The target was the YCII-related domain-containing protein from Spirosoma.

Target sequence: MQYIIHAYDHTDPDALDRRMAARPAHFTYVSQLKEKGQFLLGGALLDPAGKMIGSMLMLNMETEDQLNEYLKNDPYIVQGVWDTIDVKPFRQANV

Starting antibody Fv, with heavy chain (HC) and light chain (LC) each numbered sequentially: VH: QVQLVESGGGLVQPGGSLRLSCAASGLDFAEYPMNWVRQAPGKGLEWVSVIFGSGSAYYADSVKGRFTISRHNSKNTLYLEMNSLRPEDTAVYYCARKYVTFYTQTYVWGQGTTVTVSS VL: DIQLTQSPSSLSASVGDRVTITCQASQDVDKYLNWYQQKPGKAPKLLIYDASNLYTGVPSRFSASGSGTDFTFTISSLQPEDIATYYCQHLFRSPSPLLTFGGGTKVEIK

Here is the predicted structure of the unmutated complex.
Amino acid sequence: MQYIIHAYDHTDPDALDRRMAARPAHFTYVSQLKEKGQFLLGGALLDPAGKMIGSMLMLNMETEDQLNEYLKNDPYIVQGVWDTIDVKPFRQANV
Amino acid sequence: QVQLVESGGGLVQPGGSLRLSCAASGLDFAEYPMNWVRQAPGKGLEWVSVIFGSGSAYYADSVKGRFTISRHNSKNTLYLEMNSLRPEDTAVYYCARKYVTFYTQTYVWGQGTTVTVSS
Amino acid sequence: DIQLTQSPSSLSASVGDRVTITCQASQDVDKYLNWYQQKPGKAPKLLIYDASNLYTGVPSRFSASGSGTDFTFTISSLQPEDIATYYCQHLFRSPSPLLTFGGGTKVEIK
Repeated sequence: MQYIIHAYDHTDPDALDRRMAARPAHFTYVSQLKEKGQFLLGGALLDPAGKMIGSMLMLNMETEDQLNEYLKNDPYIVQGVWDTIDVKPFRQANV
Repeated sequence: QVQLVESGGGLVQPGGSLRLSCAASGLDFAEYPMNWVRQAPGKGLEWVSVIFGSGSAYYADSVKGRFTISRHNSKNTLYLEMNSLRPEDTAVYYCARKYVTFYTQTYVWGQGTTVTVSS
Repeated sequence: DIQLTQSPSSLSASVGDRVTITCQASQDVDKYLNWYQQKPGKAPKLLIYDASNLYTGVPSRFSASGSGTDFTFTISSLQPEDIATYYCQHLFRSPSPLLTFGGGTKVEIK
């Protein structure tokens, strides 16, 4: 099953600094997921001025337990980079 | 599976000090933001403070300069050092941690510890 | 900061009555609003997440709806065990790093 995540950072003055501090660990973790075929696509959500304010990820998980394991371990969740996290089951269009 | 247990509450005189503890059990204490929330008798819930895994801390205006939040990650313990206590600080103090699953984002709460500031 | 205003602050109703509580956010919080029940001497307990979804094990007499700034929580048939204070809480992009609650609604039995 594919899942799409839309996540938004906190809006306090230190929010971007927290994201930048956690980003190396996040990239390492996501690269490990990519090696397992569990990460398909992702990137930063930007405001109109180009500031990073959140993330989008497309995941491929065989079980809900794998998804919950992801939600327990992503450095952006663990370190409190993301405030709002929205997860939806997803089906990519065949185009 | 994550459990939080507060301790260290008690009776203290105005101007006094008290240190609250919150012991966490289960996985994932390290790095997680940890919170204190209080509830005065007959009143609503009031956020007090948060500490991130980095050690960065934020406080409600009502406690700034008097309260210090801290954590000891290897002991899975959160602390709230309360100084210059006032009668208005009388409350049940809860610790809380964000909990995220596929279904929901919510908070795991402790049972609370009572602080009474009275002559 | 996003403020949450609950109405009413208290109410008294008979067993079997329909009870409705509202929560108004000062800014659009989309669907990211939860409802909690707190009984005296206990920590808050999640009832409703993401504006309208019933949490596991919560009785079906509890329901909620809304999005954006206006949210409604309903007990379809009030039971004696529903005596509690009910809170809304938003989870959308808080300006401080954390928890914003409504002022609460105390529900009592006549």

All structures and binding effects here were predicted by computation, and none should be taken as an experimental result.

The first mutant combined HC Tyr58Leu, HC Phe102Val, LC Leu91Gly and LC Pro97Ile, and predicted binding suffered. HC Phe102, in CDR-H3, had lain against the target's Tyr3, Glu64, Leu67, Val87 and Pro89, whereas the smaller valine reached only Leu67 and Asn68. HC Leu58 gave up a hydrogen bond to target Asp14, LC Gly91 lost a backbone bond to target Thr84, and LC Ile97 traded target Asp12 for His10 and Asp83. Any of these could have contributed, and the starting design remained the template.

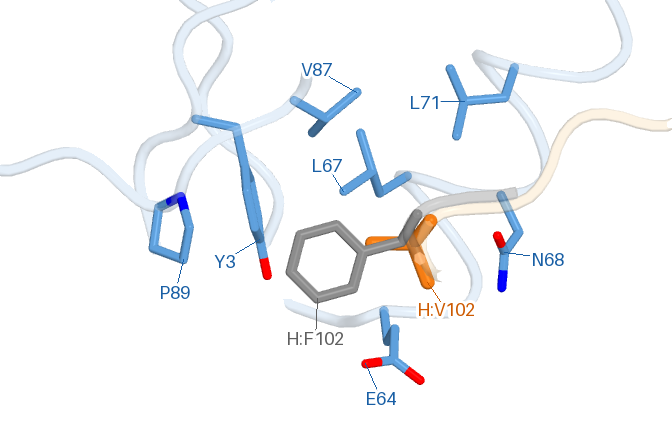
HC Phe102Val near target Tyr3, Leu67, Val87 and Pro89, with the old side chain gray, the new one orange and target residues blue. Each close-up shows one of several predicted models, with close polar atoms joined by dashes; the discussion ignores those that don't recur across predictions.

The modeled effect of HC Phe52Lys, HC Tyr58Lys, HC Tyr103His and LC Leu91Phe was severely detrimental. No reliable docking arrangement emerged, so the new contacts were unknown. In the template, HC Phe52 of CDR-H2 rested on the target's Arg18 and Gly80. A lysine there might have been repelled by that arginine, though it was only one of four swaps.

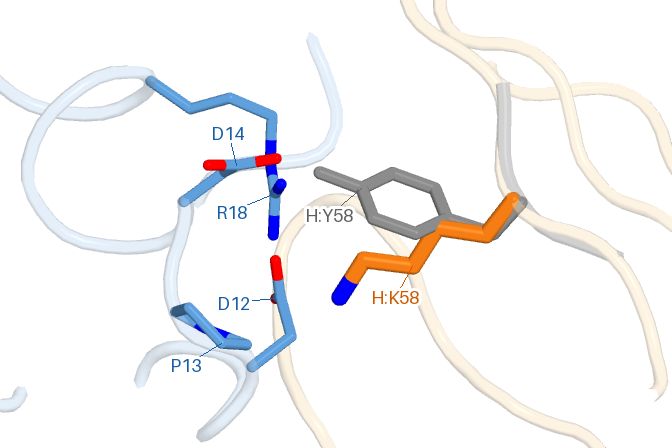
HC Tyr58Lys overlaid on the template's pose, near target Asp12, Asp14 and Arg18.

With LC Tyr32Trp installed, the antibody was predicted to be a roughly equivalent binder. This CDR-L1 tyrosine had covered target Thr84 and Asp86 and hydrogen-bonded to the latter. Tryptophan kept only the packing on Asp86, and CDR-L3 lost some hydrogen bonds, perhaps offset by new CDR-H2 contacts with target His10, Asp12 and Pro13. The template kept its tyrosine.

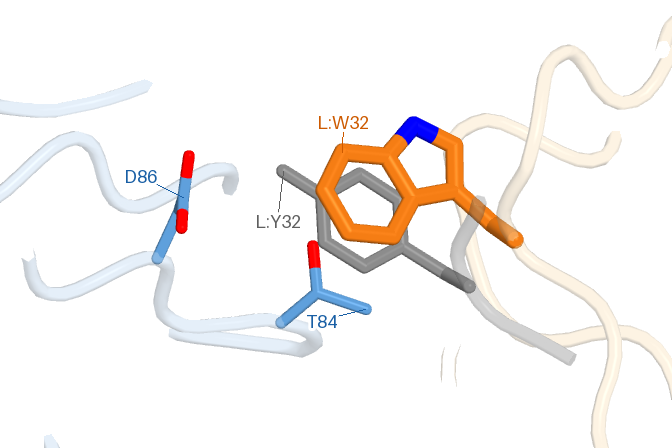
LC Tyr32Trp beside target Thr84 and Asp86.

Bearing HC Val100Leu, HC Tyr103Glu, LC Leu91Tyr and LC Pro95Val, the next mutant was expected to bind less strongly. HC Tyr103 had hydrogen-bonded to target Glu64, and glutamate instead brought two negative charges together, a plausible liability. HC Leu100 kept target Ile85 but exchanged Leu71 for Ile77. LC Tyr91 leaned on target Thr84 without the former backbone bond, while LC Val95 remained peripheral.

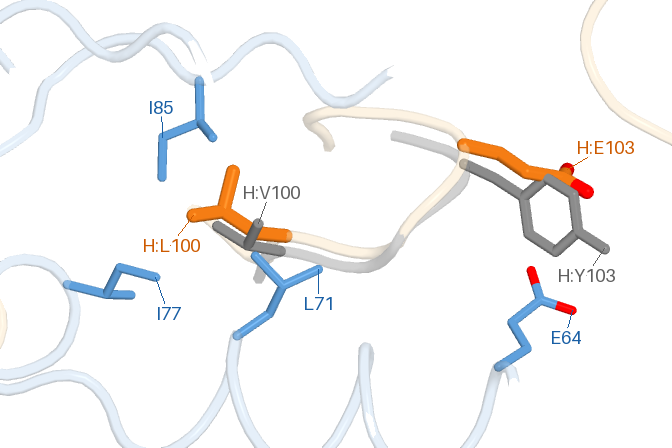
HC Val100Leu and Tyr103Glu with target Glu64, Leu71, Ile77 and Ile85.

HC Tyr103Gly with LC Phe92Trp was computed against the template and came out positive for binding. Glycine surrendered the contacts with target Glu64. In CDR-L3, however, LC Phe92 had only grazed the target, while the larger tryptophan settled against its Tyr8 and Thr84. Neighboring LC Arg93 also gained a hydrogen bond to the backbone of target Ile53. The extra aromatic surface was an appealing explanation, but neither swap was tested alone. Both entered the template.

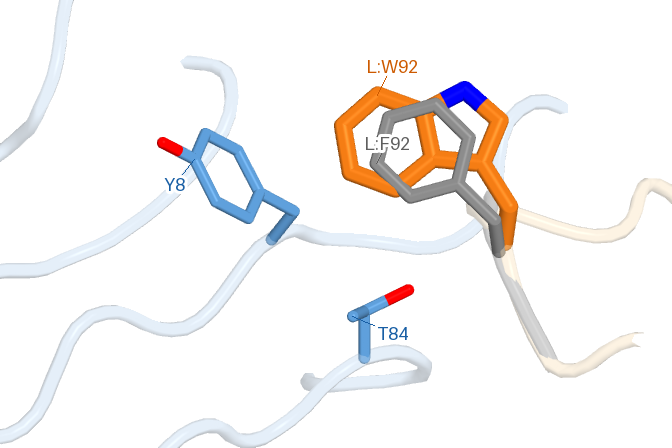
LC Phe92Trp with target Tyr8 and Thr84.

Modeled next were HC Val100Asp and HC Phe102Tyr, which appeared to impair binding greatly. The complex could not be placed with confidence. HC Val100 had sat against target Leu71 and Ile85, where burying a carboxylate would probably be costly. The added hydroxyl at HC 102 might also have fitted poorly in largely nonpolar surroundings.

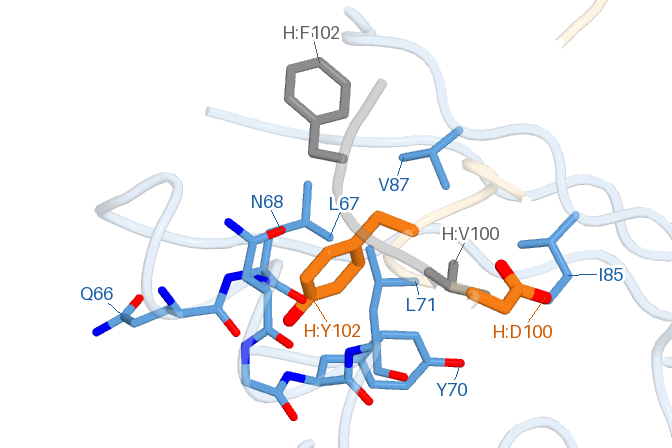
HC Val100Asp and Phe102Tyr overlaid on the template's pose, near target Leu67, Leu71, Ile85 and Val87.

As for HC Glu31Arg with LC Leu98Ile, predicted binding declined. The CDR-H1 glutamate had touched target Val78 and Gln79, and arginine retained only Val78. LC 98 had no stable contact in either form, but LC Arg93 and Ser94 lost hydrogen bonds to target Asp83. The contacts did not reveal which swap was responsible.

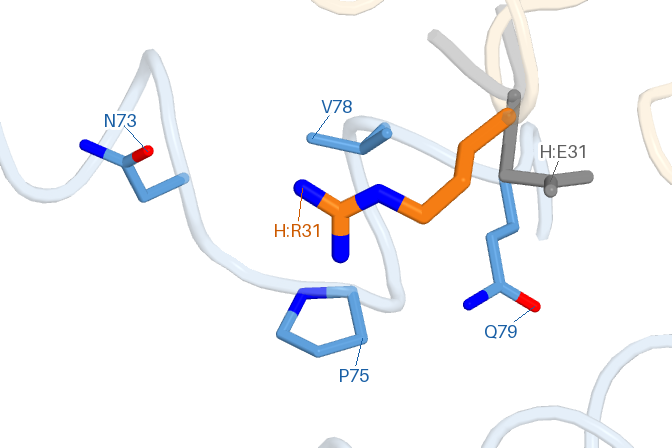
HC Glu31Arg near target Val78 and Gln79.

The computed effect of LC Pro95His was unfavorable. Proline had only brushed target Thr11 and Asp12, and the histidine mutant gained a backbone hydrogen bond to Thr11. Elsewhere, despite some CDR-H2 gains, HC Lys98 lost its salt bridge to target Asp83, LC Tyr32 its bond to Asp86, and HC Phe52 its contact with Gly80. Proline's rigid ring may have held CDR-L3 in a shape that suited the wider interface.

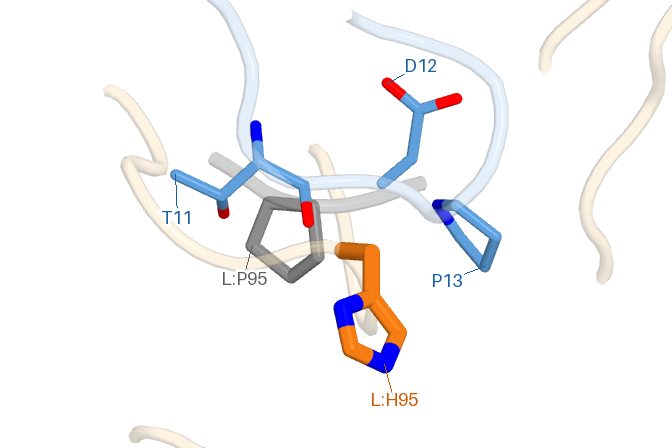
LC Pro95His beside target Thr11, Asp12 and Pro13.

With LC Tyr32Ser in place, the model gave an inferior binder. Serine made no lasting contact where tyrosine had covered target Thr84 and Asp86. The pose shifted, and the salt bridge from LC Lys31 to Asp86 disappeared. Since tryptophan had been tolerated without a hydrogen bond, aromatic bulk seemed to matter more here than a hydroxyl.

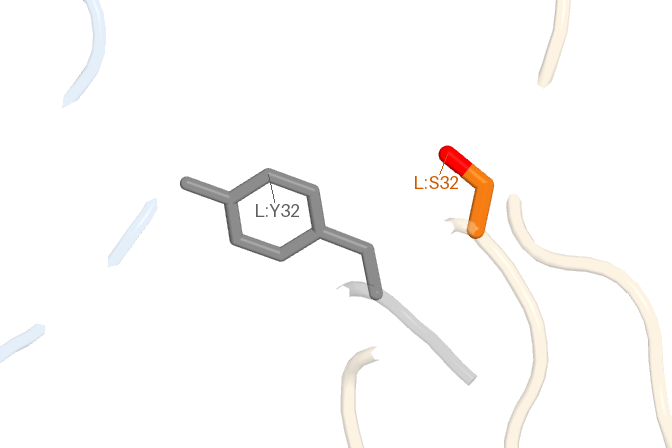
LC Tyr32Ser with the old binder overlaid on the new pose, and no target residue near enough to draw.

Carrying HC Glu31Asn, HC Ser54Thr, HC Tyr99Glu and LC Leu91Arg, the antibody was predicted to bind more strongly. LC Arg91 kept the backbone bond to target Thr84 and added a hydrogen bond to the backbone of Ile85, something leucine's side chain could not offer. HC Asn31 preserved the contacts with target Val78 and Gln79, while HC 54 and 99 still made no consistent contact. HC Val100 picked up target Ile77, although several interactions with Asp83 were lost. Credit could not be assigned to one swap, and all four joined the template.

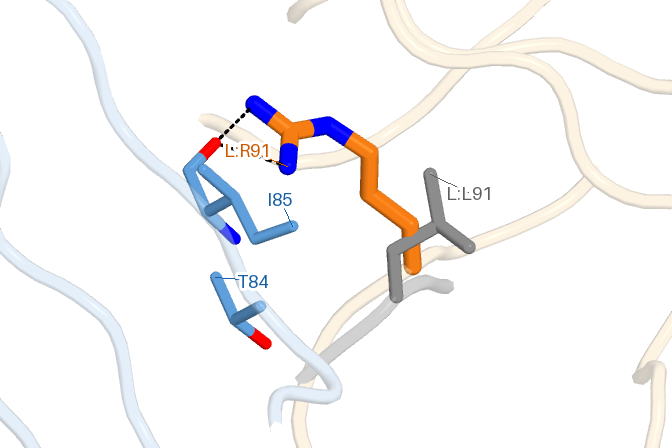
LC Leu91Arg with target Thr84 and Ile85.

Computed against that template, HC Ser56Tyr, HC Tyr58Ile, LC Ser94Gly and LC Pro95Val were strongly negative for binding. HC Tyr56 gained packing on target Asp14, but HC Ile58 could not replace the tyrosine's hydrogen bonds to Asp12 and Asp14. LC Gly94 kept its backbone bond to target Thr11, while LC Val95 lost the one proline had made to Asp12. LC Arg91 and Trp92 also let go of target Thr84, suggesting that a more flexible CDR-L3 had slipped out of position.

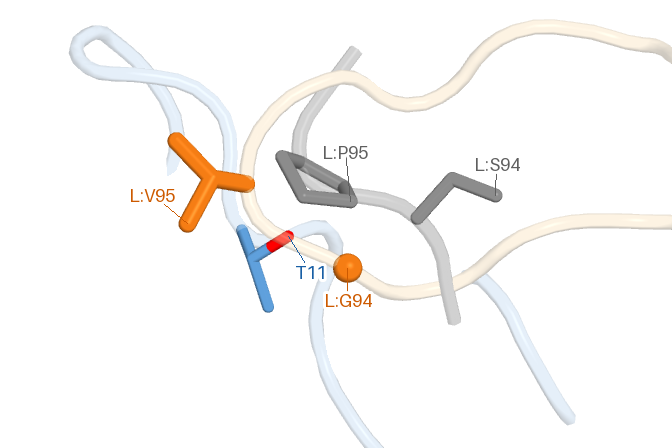
LC Ser94Gly and Pro95Val beside target Thr11.

The next model held HC Phe102His and LC Arg93Met, which appeared to weaken binding. Histidine hydrogen-bonded to target Glu64 but abandoned Tyr3, Leu67, Val87 and Pro89. LC Arg93 had lain along target Tyr8 and Thr11 and bonded to the backbones of Asp9 and Ile53. Methionine, lacking the guanidinium group, kept none of this. One new polar contact apparently could not repay those losses.

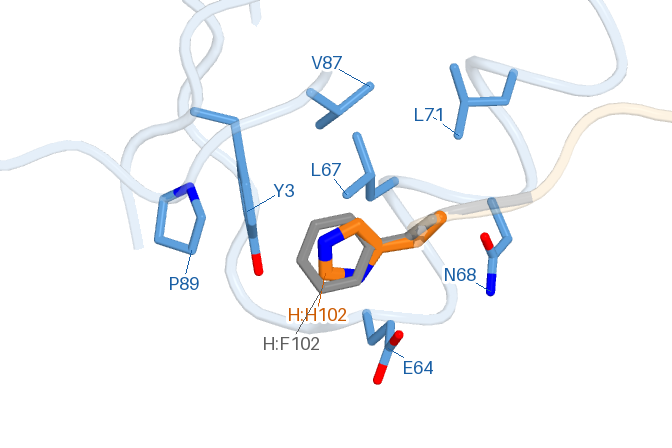
HC Phe102His among target Tyr3, Glu64, Leu67, Val87 and Pro89.

In the case of HC Thr54Pro with HC Phe102Leu, predicted binding suffered. Leucine still reached the target's Tyr3, Leu67, Val87 and Pro89, but lost Glu64 and the backbone bond to Asn68. Hydrophobicity alone may therefore have been insufficient without the broad, flat ring. HC Pro54 came only marginally near target Gln79, but could have contributed by altering CDR-H2.

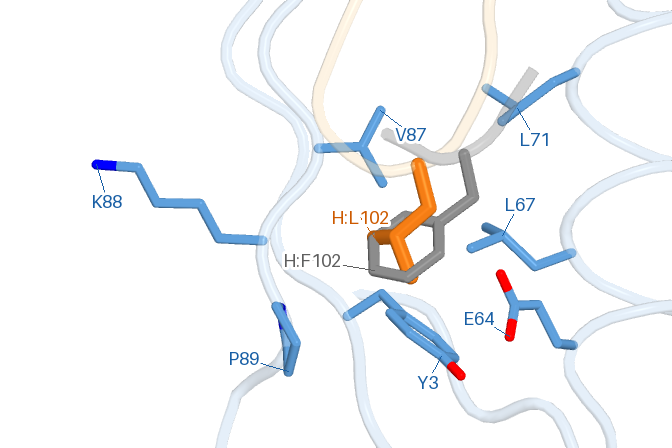
HC Phe102Leu among target Tyr3, Glu64, Leu67, Val87 and Pro89.

The predicted effect of HC Phe52Gln was sharply detrimental. Glutamine scarcely reached target Arg18 and Gly80, against which the ring had rested. HC Asn31 and Pro33 also lost their hold on target Gln79, and Pro33 on Gly80, despite a new bond from HC Tyr58 to Arg18. As a lone swap, this was good evidence that the phenylalanine mattered, probably because an aromatic face suits both an arginine side chain and the exposed backbone of a glycine.

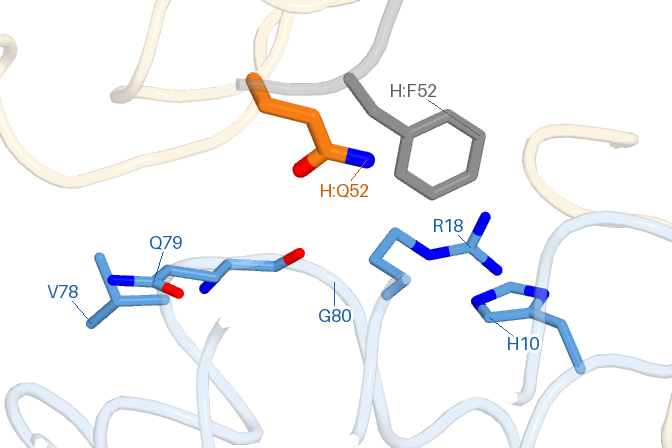
HC Phe52Gln near target Arg18, Gln79 and Gly80.

With HC Pro33Ala, HC Val100Ile, HC Phe102Val and LC Arg91Met installed, the computed binder was far inferior. Each position gave something up. HC Ala33 no longer met target Gln79 and Gly80, HC Ile100 lost Ile77, and HC Val102 kept only Tyr3 and Pro89. LC Met91 lacked the hydrogen bond to the backbone of target Ile85. These losses presumably added up, outweighing a restored salt bridge from HC Lys98 to target Asp83.

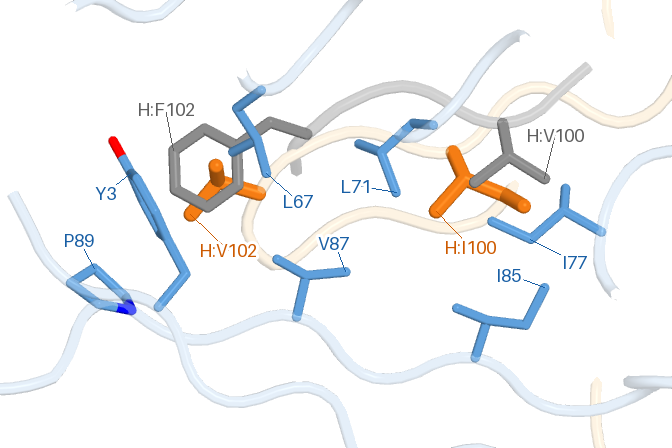
HC Val100Ile and Phe102Val with target Tyr3, Leu71, Ile77, Ile85 and Pro89.

Bearing HC Phe52Gln and HC Val100Ser, the mutant was expected to bind much less strongly, and it yielded no trustworthy pose. The glutamine had already been damaging alone, so the cost of serine was uncertain. Still, a small polar residue seemed a poor substitute for valine against target Leu71, Ile77 and Ile85.

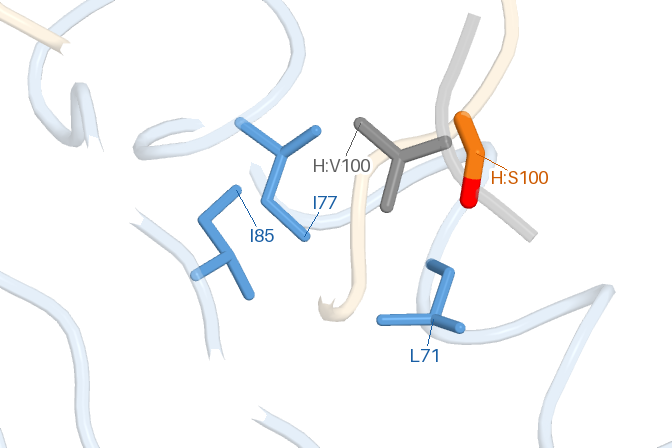
HC Val100Ser overlaid on the template's pose, near target Leu71, Ile77 and Ile85.

HC Gly103Arg, computed against the template, was positive for binding. Glycine had left target Glu64 without a partner at this position, whereas arginine lay against it and formed a salt bridge. This single swap pointed to charge complementarity, consistent with the earlier decline when glutamate was among the swaps. It was carried forward.

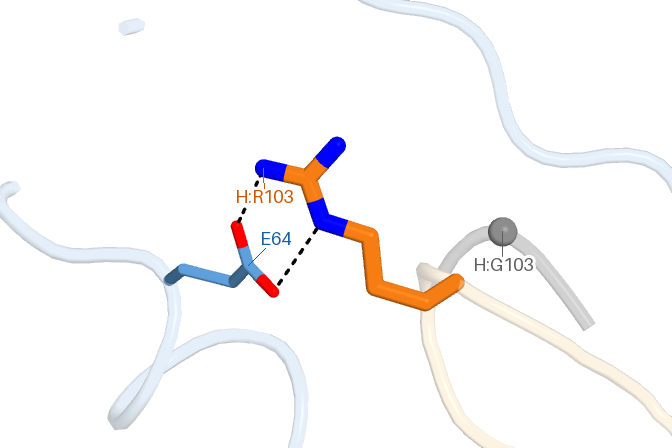
HC Gly103Arg with target Glu64.

That mutant was the best overall, predicted to bind far better than the start and with a confidently modeled interface. Its net swaps were HC Glu31Asn, Ser54Thr, Tyr99Glu and Tyr103Arg, plus LC Leu91Arg and Phe92Trp.

Final sequence: VH: QVQLVESGGGLVQPGGSLRLSCAASGLDFANYPMNWVRQAPGKGLEWVSVIFGTGSAYYADSVKGRFTISRHNSKNTLYLEMNSLRPEDTAVYYCARKEVTFRTQTYVWGQGTTVTVSS VL: DIQLTQSPSSLSASVGDRVTITCQASQDVDKYLNWYQQKPGKAPKLLIYDASNLYTGVPSRFSASGSGTDFTFTISSLQPEDIATYYCQHRWRSPSPLLTFGGGTKVEIK

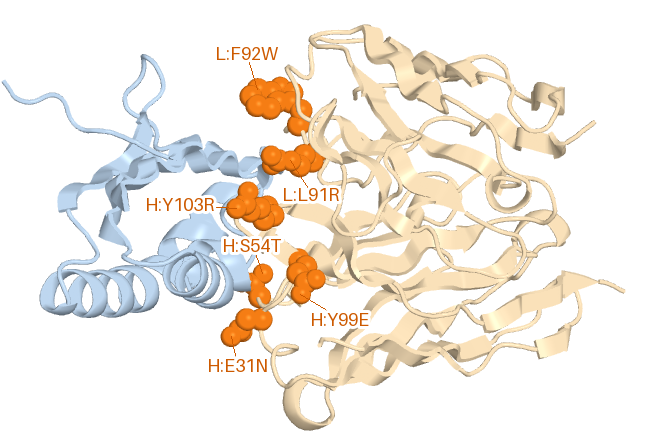
The final complex, with the target pale blue, the binder pale orange and side chains that differ from the start as orange spheres.

For this target, the predictions favored phenylalanine at HC 52 against target Arg18 and Gly80, a positive charge at HC 103 facing Glu64, an aromatic ring at LC 32 over Thr84 and Asp86, and a loop-shaping proline at LC 95. On less direct evidence from combined swaps, they favored HC Phe102 and Val100 on the target's hydrophobic helix and strand residues, HC Tyr58 bonding to Asp12 and Asp14, LC Trp92 against Thr84, and arginines at LC 91 and 93 reaching the target's backbone. They argued against shrinking the aromatic anchors, putting polar residues on the hydrophobic patches, placing an acid beside target Glu64, or loosening CDR-L3.